# Nanobody variants against a Spongiibacter DUF4398 domain-containing protein

The target was a DUF4398 domain-containing protein from Spongiibacter.

Target sequence: MRKLLIFSLFIALMAGCSSTPEEPVPVVNEQAEREQELNEQLQTAIGFANKGHYYVAEDQLKVIANEPRNKTSLRQQALTQLTLLYLNKDNPRANTARATRSLDQLNVLNNGRSGDNTAIFTALGYALEARISLEEAQRKVEESARTQQVLMQEINALQIALDKLRQLSLQ

Starting nanobody, numbered sequentially along the chain: QLQLVESGGGLVQAGGSLRLSCTASGSTGLMGWFRQGPGKEREFVAYIRWSSGRTYYADSVKGRFTISRDNAKNTLYLQMNSLKSEDTAVYYCAAARGAYNPLDVWGKGTRVTVSS

Predicted complex (target, then binder):
Amino acid sequence: MRKLLIFSLFIALMAGCSSTPEEPVPVVNEQAEREQELNEQLQTAIGFANKGHYYVAEDQLKVIANEPRNKTSLRQQALTQLTLLYLNKDNPRANTARATRSLDQLNVLNNGRSGDNTAIFTALGYALEARISLEEAQRKVEESARTQQVLMQEINALQIALDKLRQLSLQ
Amino acid sequence: QLQLVESGGGLVQAGGSLRLSCTASGSTGLMGWFRQGPGKEREFVAYIRWSSGRTYYADSVKGRFTISRDNAKNTLYLQMNSLKSEDTAVYYCAAARGAYNPLDVWGKGTRVTVSS
Repeated sequence: MRKLLIFSLFIALMAGCSSTPEEPVPVVNEQAEREQELNEQLQTAIGFANKGHYYVAEDQLKVIANEPRNKTSLRQQALTQLTLLYLNKDNPRANTARATRSLDQLNVLNNGRSGDNTAIFTALGYALEARISLEEAQRKVEESARTQQVLMQEINALQIALDKLRQLSLQ
Repeated sequence: QLQLVESGGGLVQAGGSLRLSCTASGSTGLMGWFRQGPGKEREFVAYIRWSSGRTYYADSVKGRFTISRDNAKNTLYLQMNSLKSEDTAVYYCAAARGAYNPLDVWGKGTRVTVSS
């Protein structure tokens, strides 16, 4: 029965969808079911991220974000979550280069529009800028610490040389 | 205040080439090109992340258009090859004021007409 309806629908495409006069359930419900399924996949990926399964979350978010047939809003949500994942300090794959690329892809999808998500995208940009500034500051601190260590080694070597000179001058 | 000045538009035959330029008056994090064809909505063409040089292209222009930059001149270029009638549009330069903010500054546009 169901196979006959599907086969009959292909043959009767020119006749339209008059064979199902109730709600336009096949078209509207199929799209709504697909959108609900994709939203559940997004929530599942977010759940993995929250439980520390970062690699699985990253893979699932990329699948949603990189499918051009998915709604722009869904792809933007996936990229938002992916950007947050790359900014998460507990994620071994987090880094500012990955976060920047994800944010740039988000801007591509935004297509220059000001809209409902502008505040969120701007906040992600500020978070990324802050993280980059922090990493630069940490690098400078590490560089200064290494310079201090080298100077301390030189001071110690000079003190040893001065002690040797004192010994020689007493002879 | 960040300002953008486009140039290089004109009339060209299908299959031809054209190079667009956009000079920014200050620093920006992300610059790119949009276009608006007759009776169409404005659409993304190409972006470049200024710090890294990473590029992004709309599928409709991949392989034909090349975005590039000249840091010394603070200038963005769009090399358009193998032009098609579908590429006829007003081309807008866009930039982000902040290093990682969305695009929020727009140029006046330069017209490109591709004749068959």

All structures and binding effects described here were computed, and none was measured experimentally.

## L30H and Y47R

The first mutant combined L30H and Y47R. In the starting binder, Leu30 lay against target Asn107, and Tyr47 against target Asn107 and Val108. The pair was predicted to be strongly deleterious, and the starting design remained the current lead. The mutant could not be placed reliably on the target. Polar side chains may have spoiled the packing, but neither edit could be blamed individually.

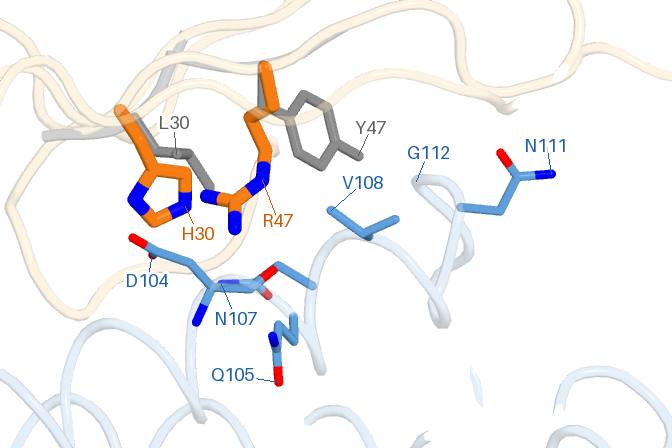
L30H and Y47R laid onto the earlier pose near target Asn107 and Val108, with old side chains gray, new ones orange and target residues blue. Each close-up shows one of several predicted models, with close polar atoms joined by dashes; the text counts only contacts that most of the models share.

## Y100T

Y100T replaced binder Tyr100, whose ring rested on the helical target residues Thr100, Gly125, Leu128, Glu129 and Ile132. This mutant ranked far lower than the current lead and was dropped. No dependable binding geometry emerged. Threonine was probably too short to cover the surface that the ring had spanned.

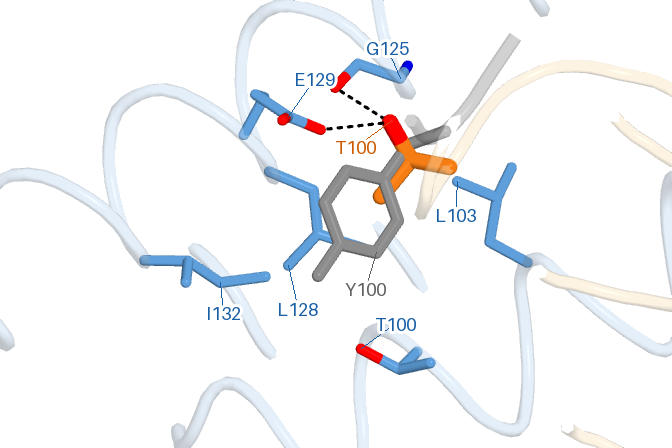
Y100T beside target Thr100, Gly125, Leu128, Glu129 and Ile132.

## Y100F

Y100F removed only the hydroxyl from binder Tyr100, on the same target patch around Leu128 and Ile132. The modelled interface improved, and the mutant became the current lead. Phe100 kept the tyrosine's partners and added a hydrogen bond from its backbone to target Asn107. The binder shifted, bringing its Leu30 against target Asp104 and its Phe34 against target Val108, while its Phe44 lost a backbone hydrogen bond to target Asn111. The gain may have reflected this resettling more than any penalty on the hydroxyl itself.

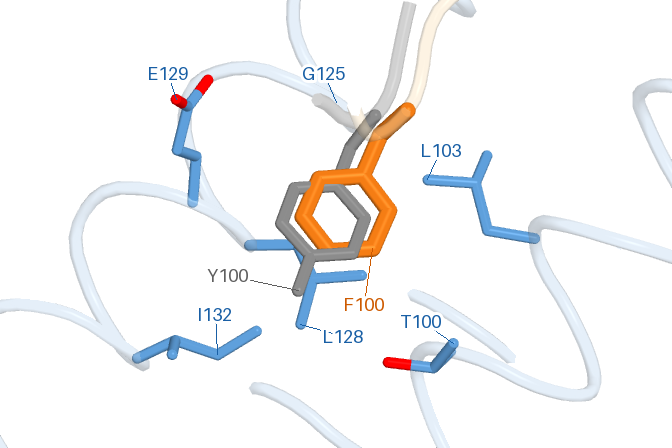
Y100F with target Thr100, Gly125, Leu128, Glu129 and Ile132.

## Y47F and G98E

Y47F and G98E were made together. Binder Tyr47 now touched target Asp104 and Val108, whereas binder Gly98 had no consistent partner. The mutant came out ahead in the prediction, and both edits were carried forward. Phe47 touched only target Val108, Glu98 sat near the similarly charged target Glu129, and binder Tyr56 gained packing and a hydrogen bond with target Asp104. A fully nonpolar ring plausibly suited the valine, although the effects of the two edits were not separated.

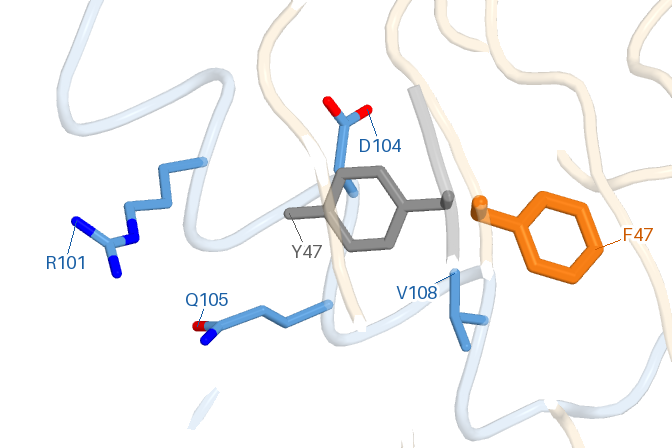
Y47F near target Arg101, Asp104, Gln105 and Val108.

## R49Y

R49Y altered binder Arg49, which formed a salt bridge with target Asp104 and leaned on target Thr100. The edit was predicted to diminish binding sharply and was not kept. Tyr49 hydrogen-bonded to Asp104, and binder Arg54 took up a salt bridge with the same aspartate. Apparently neither made up for the loss of a positive charge at position 49.

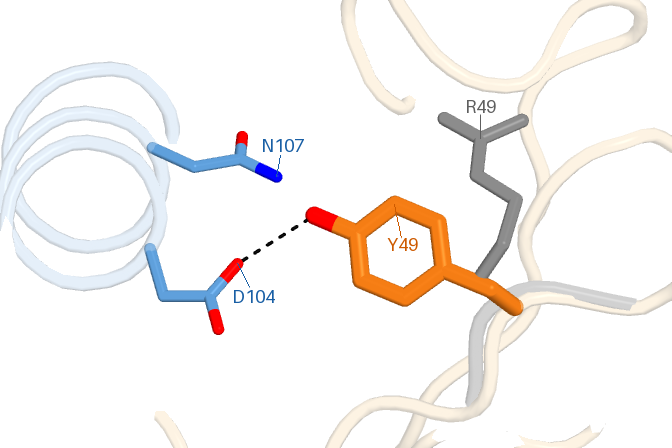
R49Y near target Asp104 and Asn107, with the old binder laid onto the new pose.

## L30T

L30T shortened binder Leu30, which in the current lead contacted target Asp104. The modelled interface deteriorated greatly, so leucine stayed. Thr30 found no lasting contact, and the hydrogen bonds from binder Arg42 to target Asn111 and from the binder's Phe100 backbone to target Asn107 were lost. A small, polar, β-branched residue probably lacked the reach to pack against this helix.

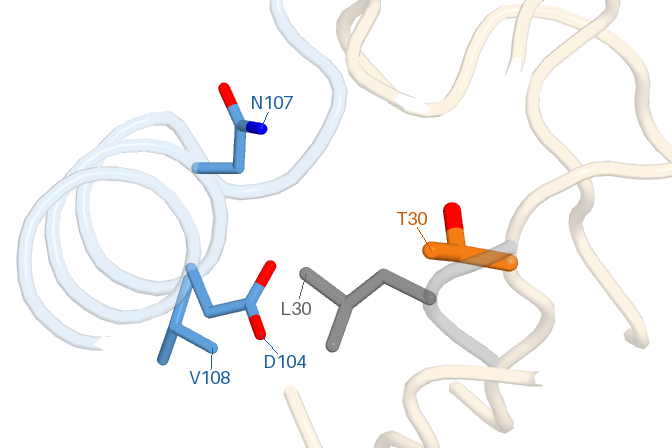
L30T facing target Asp104, Asn107 and Val108.

## P102W

P102W put tryptophan in place of binder Pro102, which sat against target Phe121 and Thr122. The mutant came out behind in the prediction and was set aside. Trp102 contacted target Thr118 and Phe121, and the backbone hydrogen bond to target Asn107 moved from binder Phe100 to Asn101. The bulky indole may have rearranged a loop that proline had held in a suitable shape.

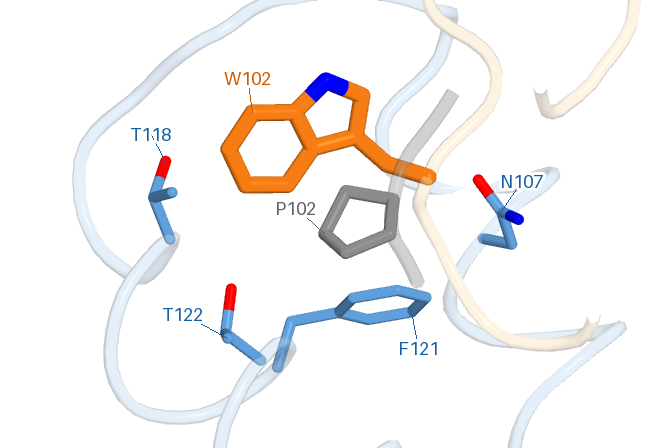
P102W among target Asn107, Thr118, Phe121 and Thr122.

## F47V

F47V exchanged the ring of binder Phe47, which touched target Val108, for a smaller aliphatic group. The change was predicted to be roughly neutral, and the current lead kept phenylalanine. Val47 still reached Val108, suggesting that nonpolar contact mattered more here than aromaticity.

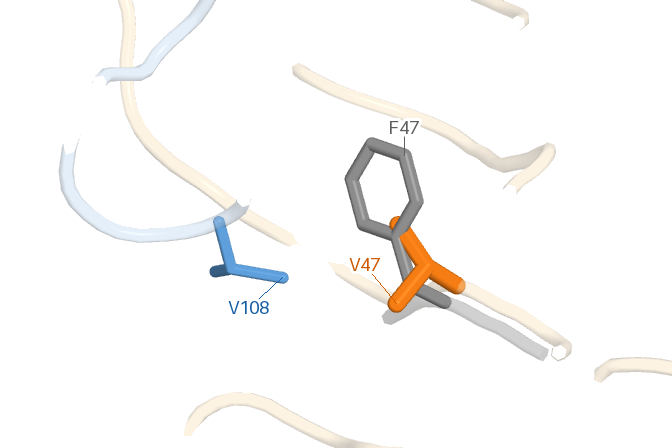
F47V opposite target Val108.

## R49F

R49F substituted an uncharged ring for binder Arg49, the partner of target Thr100 and Asp104. It ranked far below the current lead and was discarded. The prediction gave no trustworthy arrangement of the complex. Phenylalanine could offer the aspartate neither a charge nor a side-chain hydrogen bond, which was the likely cause.

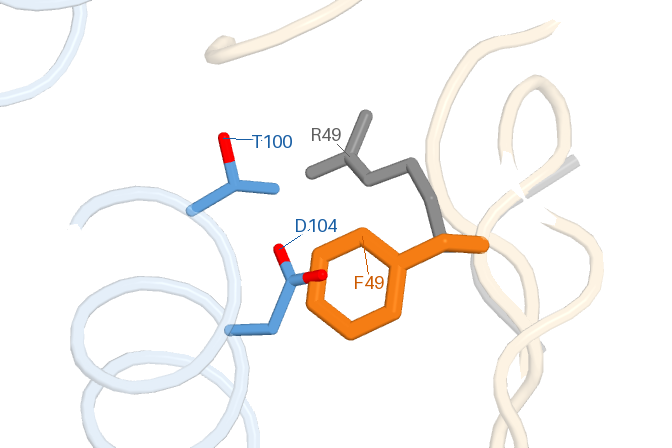
R49F laid onto the earlier pose beside target Thr100 and Asp104.

## P102I

P102I introduced a branched side chain at binder Pro102, next to target Phe121 and Thr122. The edit was predicted to be deleterious, and proline was retained. Ile102 met target Leu103 and Phe121 in a shifted pose, in which binder Phe34 and Arg42 each lost a contact with target Asn111. As with tryptophan, hydrophobicity seemed no substitute for the compact, constrained proline ring.

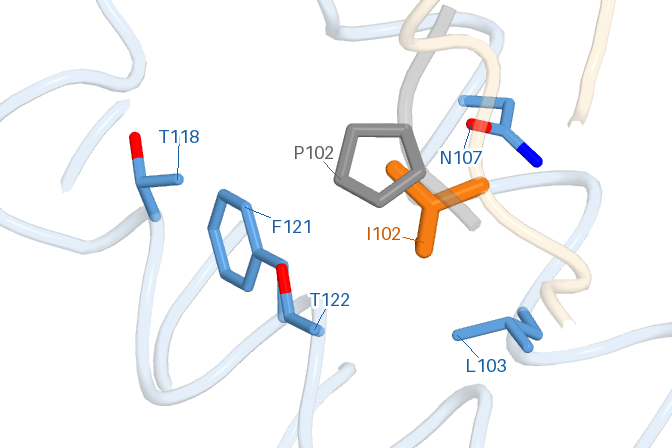
P102I with target Leu103, Asn107, Thr118, Phe121 and Thr122.

## F47N

F47N placed an amide where binder Phe47 met target Val108. This mutant fell far behind in the prediction and was not adopted. Asn47 only grazed the valine, and binder Tyr56 lost its packing and hydrogen bond with target Asp104. Because the similarly sized valine had been tolerated, polarity was a likelier cause than lost bulk.

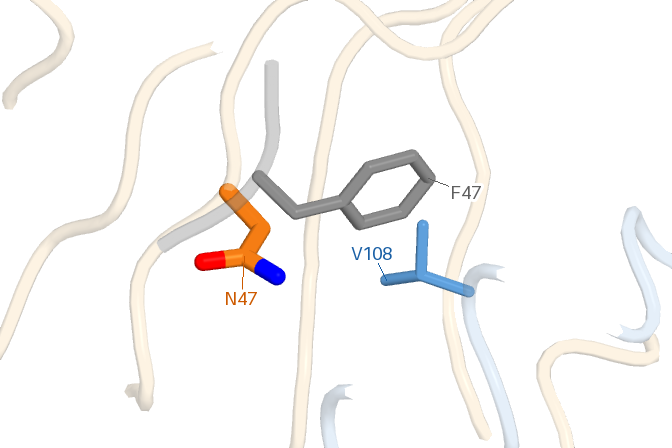
F47N next to target Val108.

## N101G

N101G removed the side chain of binder Asn101, which rested on target Thr122. The edit was predicted to boost binding, making this mutant the current lead. The backbones of binder Gly101 and Leu103 hydrogen-bonded to target Asn107, replacing the bond from binder Phe100. Binder Leu30 also gained contact with Asn107, and binder Glu98 no longer lay close to target Glu129. Glycine's flexibility may have let the loop fit its backbone around the target asparagine.

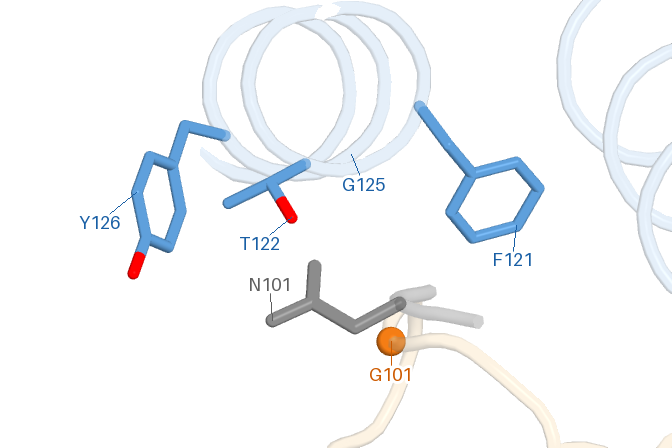
N101G near target Phe121, Thr122, Gly125 and Tyr126.

## F100Y

F100Y restored the hydroxyl to binder Phe100, which covered target Gly125, Leu128, Glu129 and Ile132. The mutant ranked about level with the current lead, which stayed unchanged. Tyr100 touched the same residues. The ring thus appeared to be the important feature, and phenylalanine's earlier advantage probably depended on the surrounding sequence and pose.

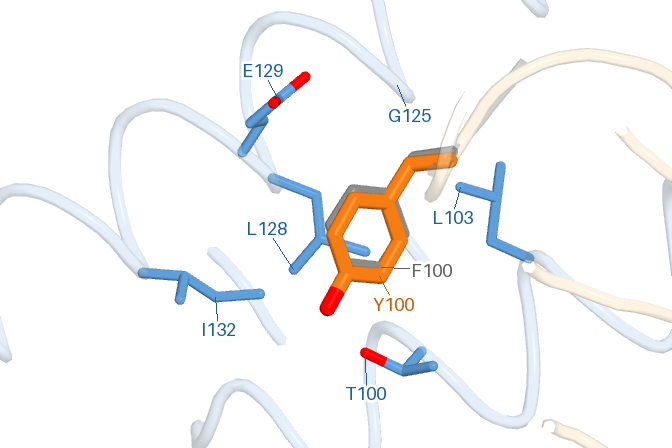
F100Y against target Gly125, Leu128, Glu129 and Ile132.

## L30F

L30F enlarged binder Leu30, then in contact with target Asp104 and Asn107. The modelled interface neither improved nor deteriorated appreciably, and leucine was kept. Phe30 preserved both contacts and extended to target Val108. Leucine seemingly already supplied enough nonpolar bulk.

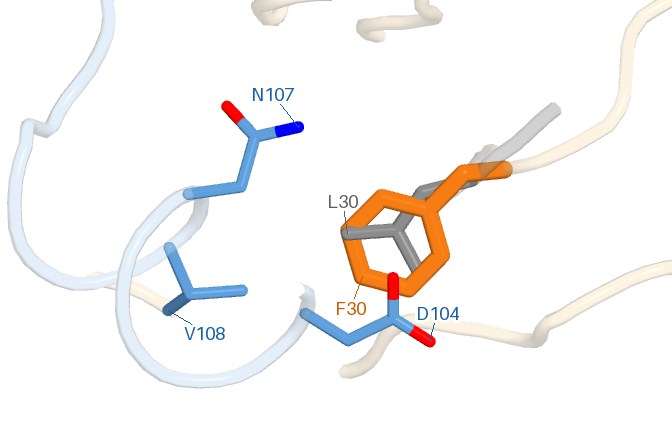
L30F alongside target Asp104, Asn107 and Val108.

## R49D

R49D reversed the charge of binder Arg49, still paired with target Asp104 and touching target Thr100. A large loss of binding was predicted, and arginine remained. No reliable pose was obtained. Repulsion between the aspartates may have contributed, but all three replacements removed this residue's salt bridge, the simplest explanation for their shared outcome.

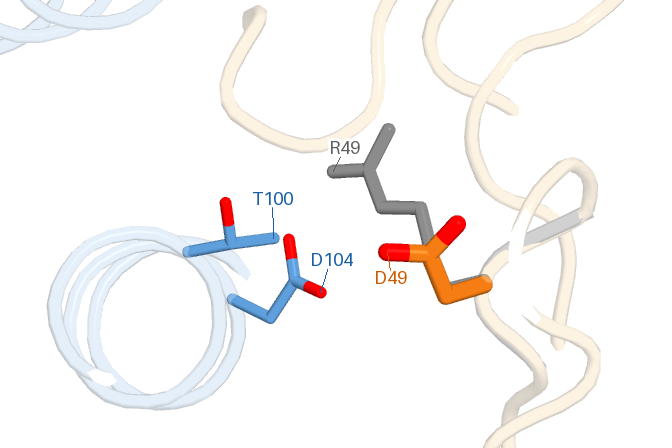
R49D laid onto the earlier pose with target Thr100 and Asp104.

## Y47F, G98E, Y100F and N101G combined

The best design overall carried Y47F, G98E, Y100F and N101G. It ranked far higher than the starting nanobody, and its interface was predicted with confidence.

Final sequence: QLQLVESGGGLVQAGGSLRLSCTASGSTGLMGWFRQGPGKEREFVAFIRWSSGRTYYADSVKGRFTISRDNAKNTLYLQMNSLKSEDTAVYYCAAAREAFGPLDVWGKGTRVTVSS

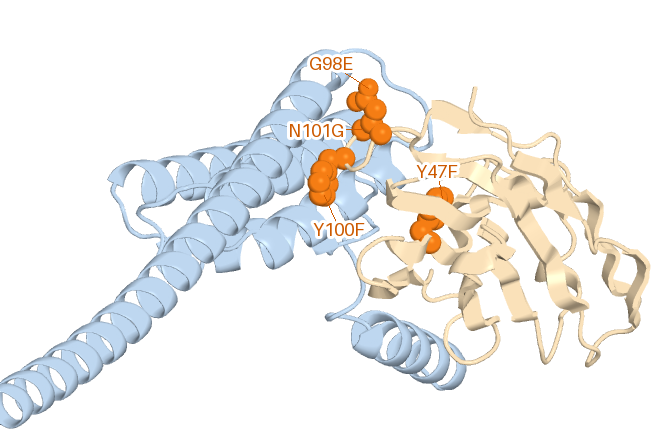
The whole final complex, with the target pale blue, the binder pale orange and side chains that differ from the start as orange spheres.

The predictions favored arginine at binder position 49 to pair with target Asp104, and an aromatic ring, phenylalanine or tyrosine, at binder position 100 to cover target Gly125, Leu128, Glu129 and Ile132. Following that ring, they preferred Gly101, whose backbone bonded to target Asn107, and Pro102 against target Phe121. Binder position 30 was best served by a sizeable nonpolar residue, leucine or phenylalanine, and position 47 by phenylalanine or valine against target Val108.

The final model also joined binder Glu41 to target Arg113 by a salt bridge, and binder Arg42 and Tyr56 to target Asn111 and Asp104, respectively, by hydrogen bonds. These binder positions were never varied, and G98E was never tested alone. On the binder, the predictions argued against removing the positive charge at 49, placing small polar residues at 30, 47 or 100, and trading Pro102 for a larger hydrophobic side chain.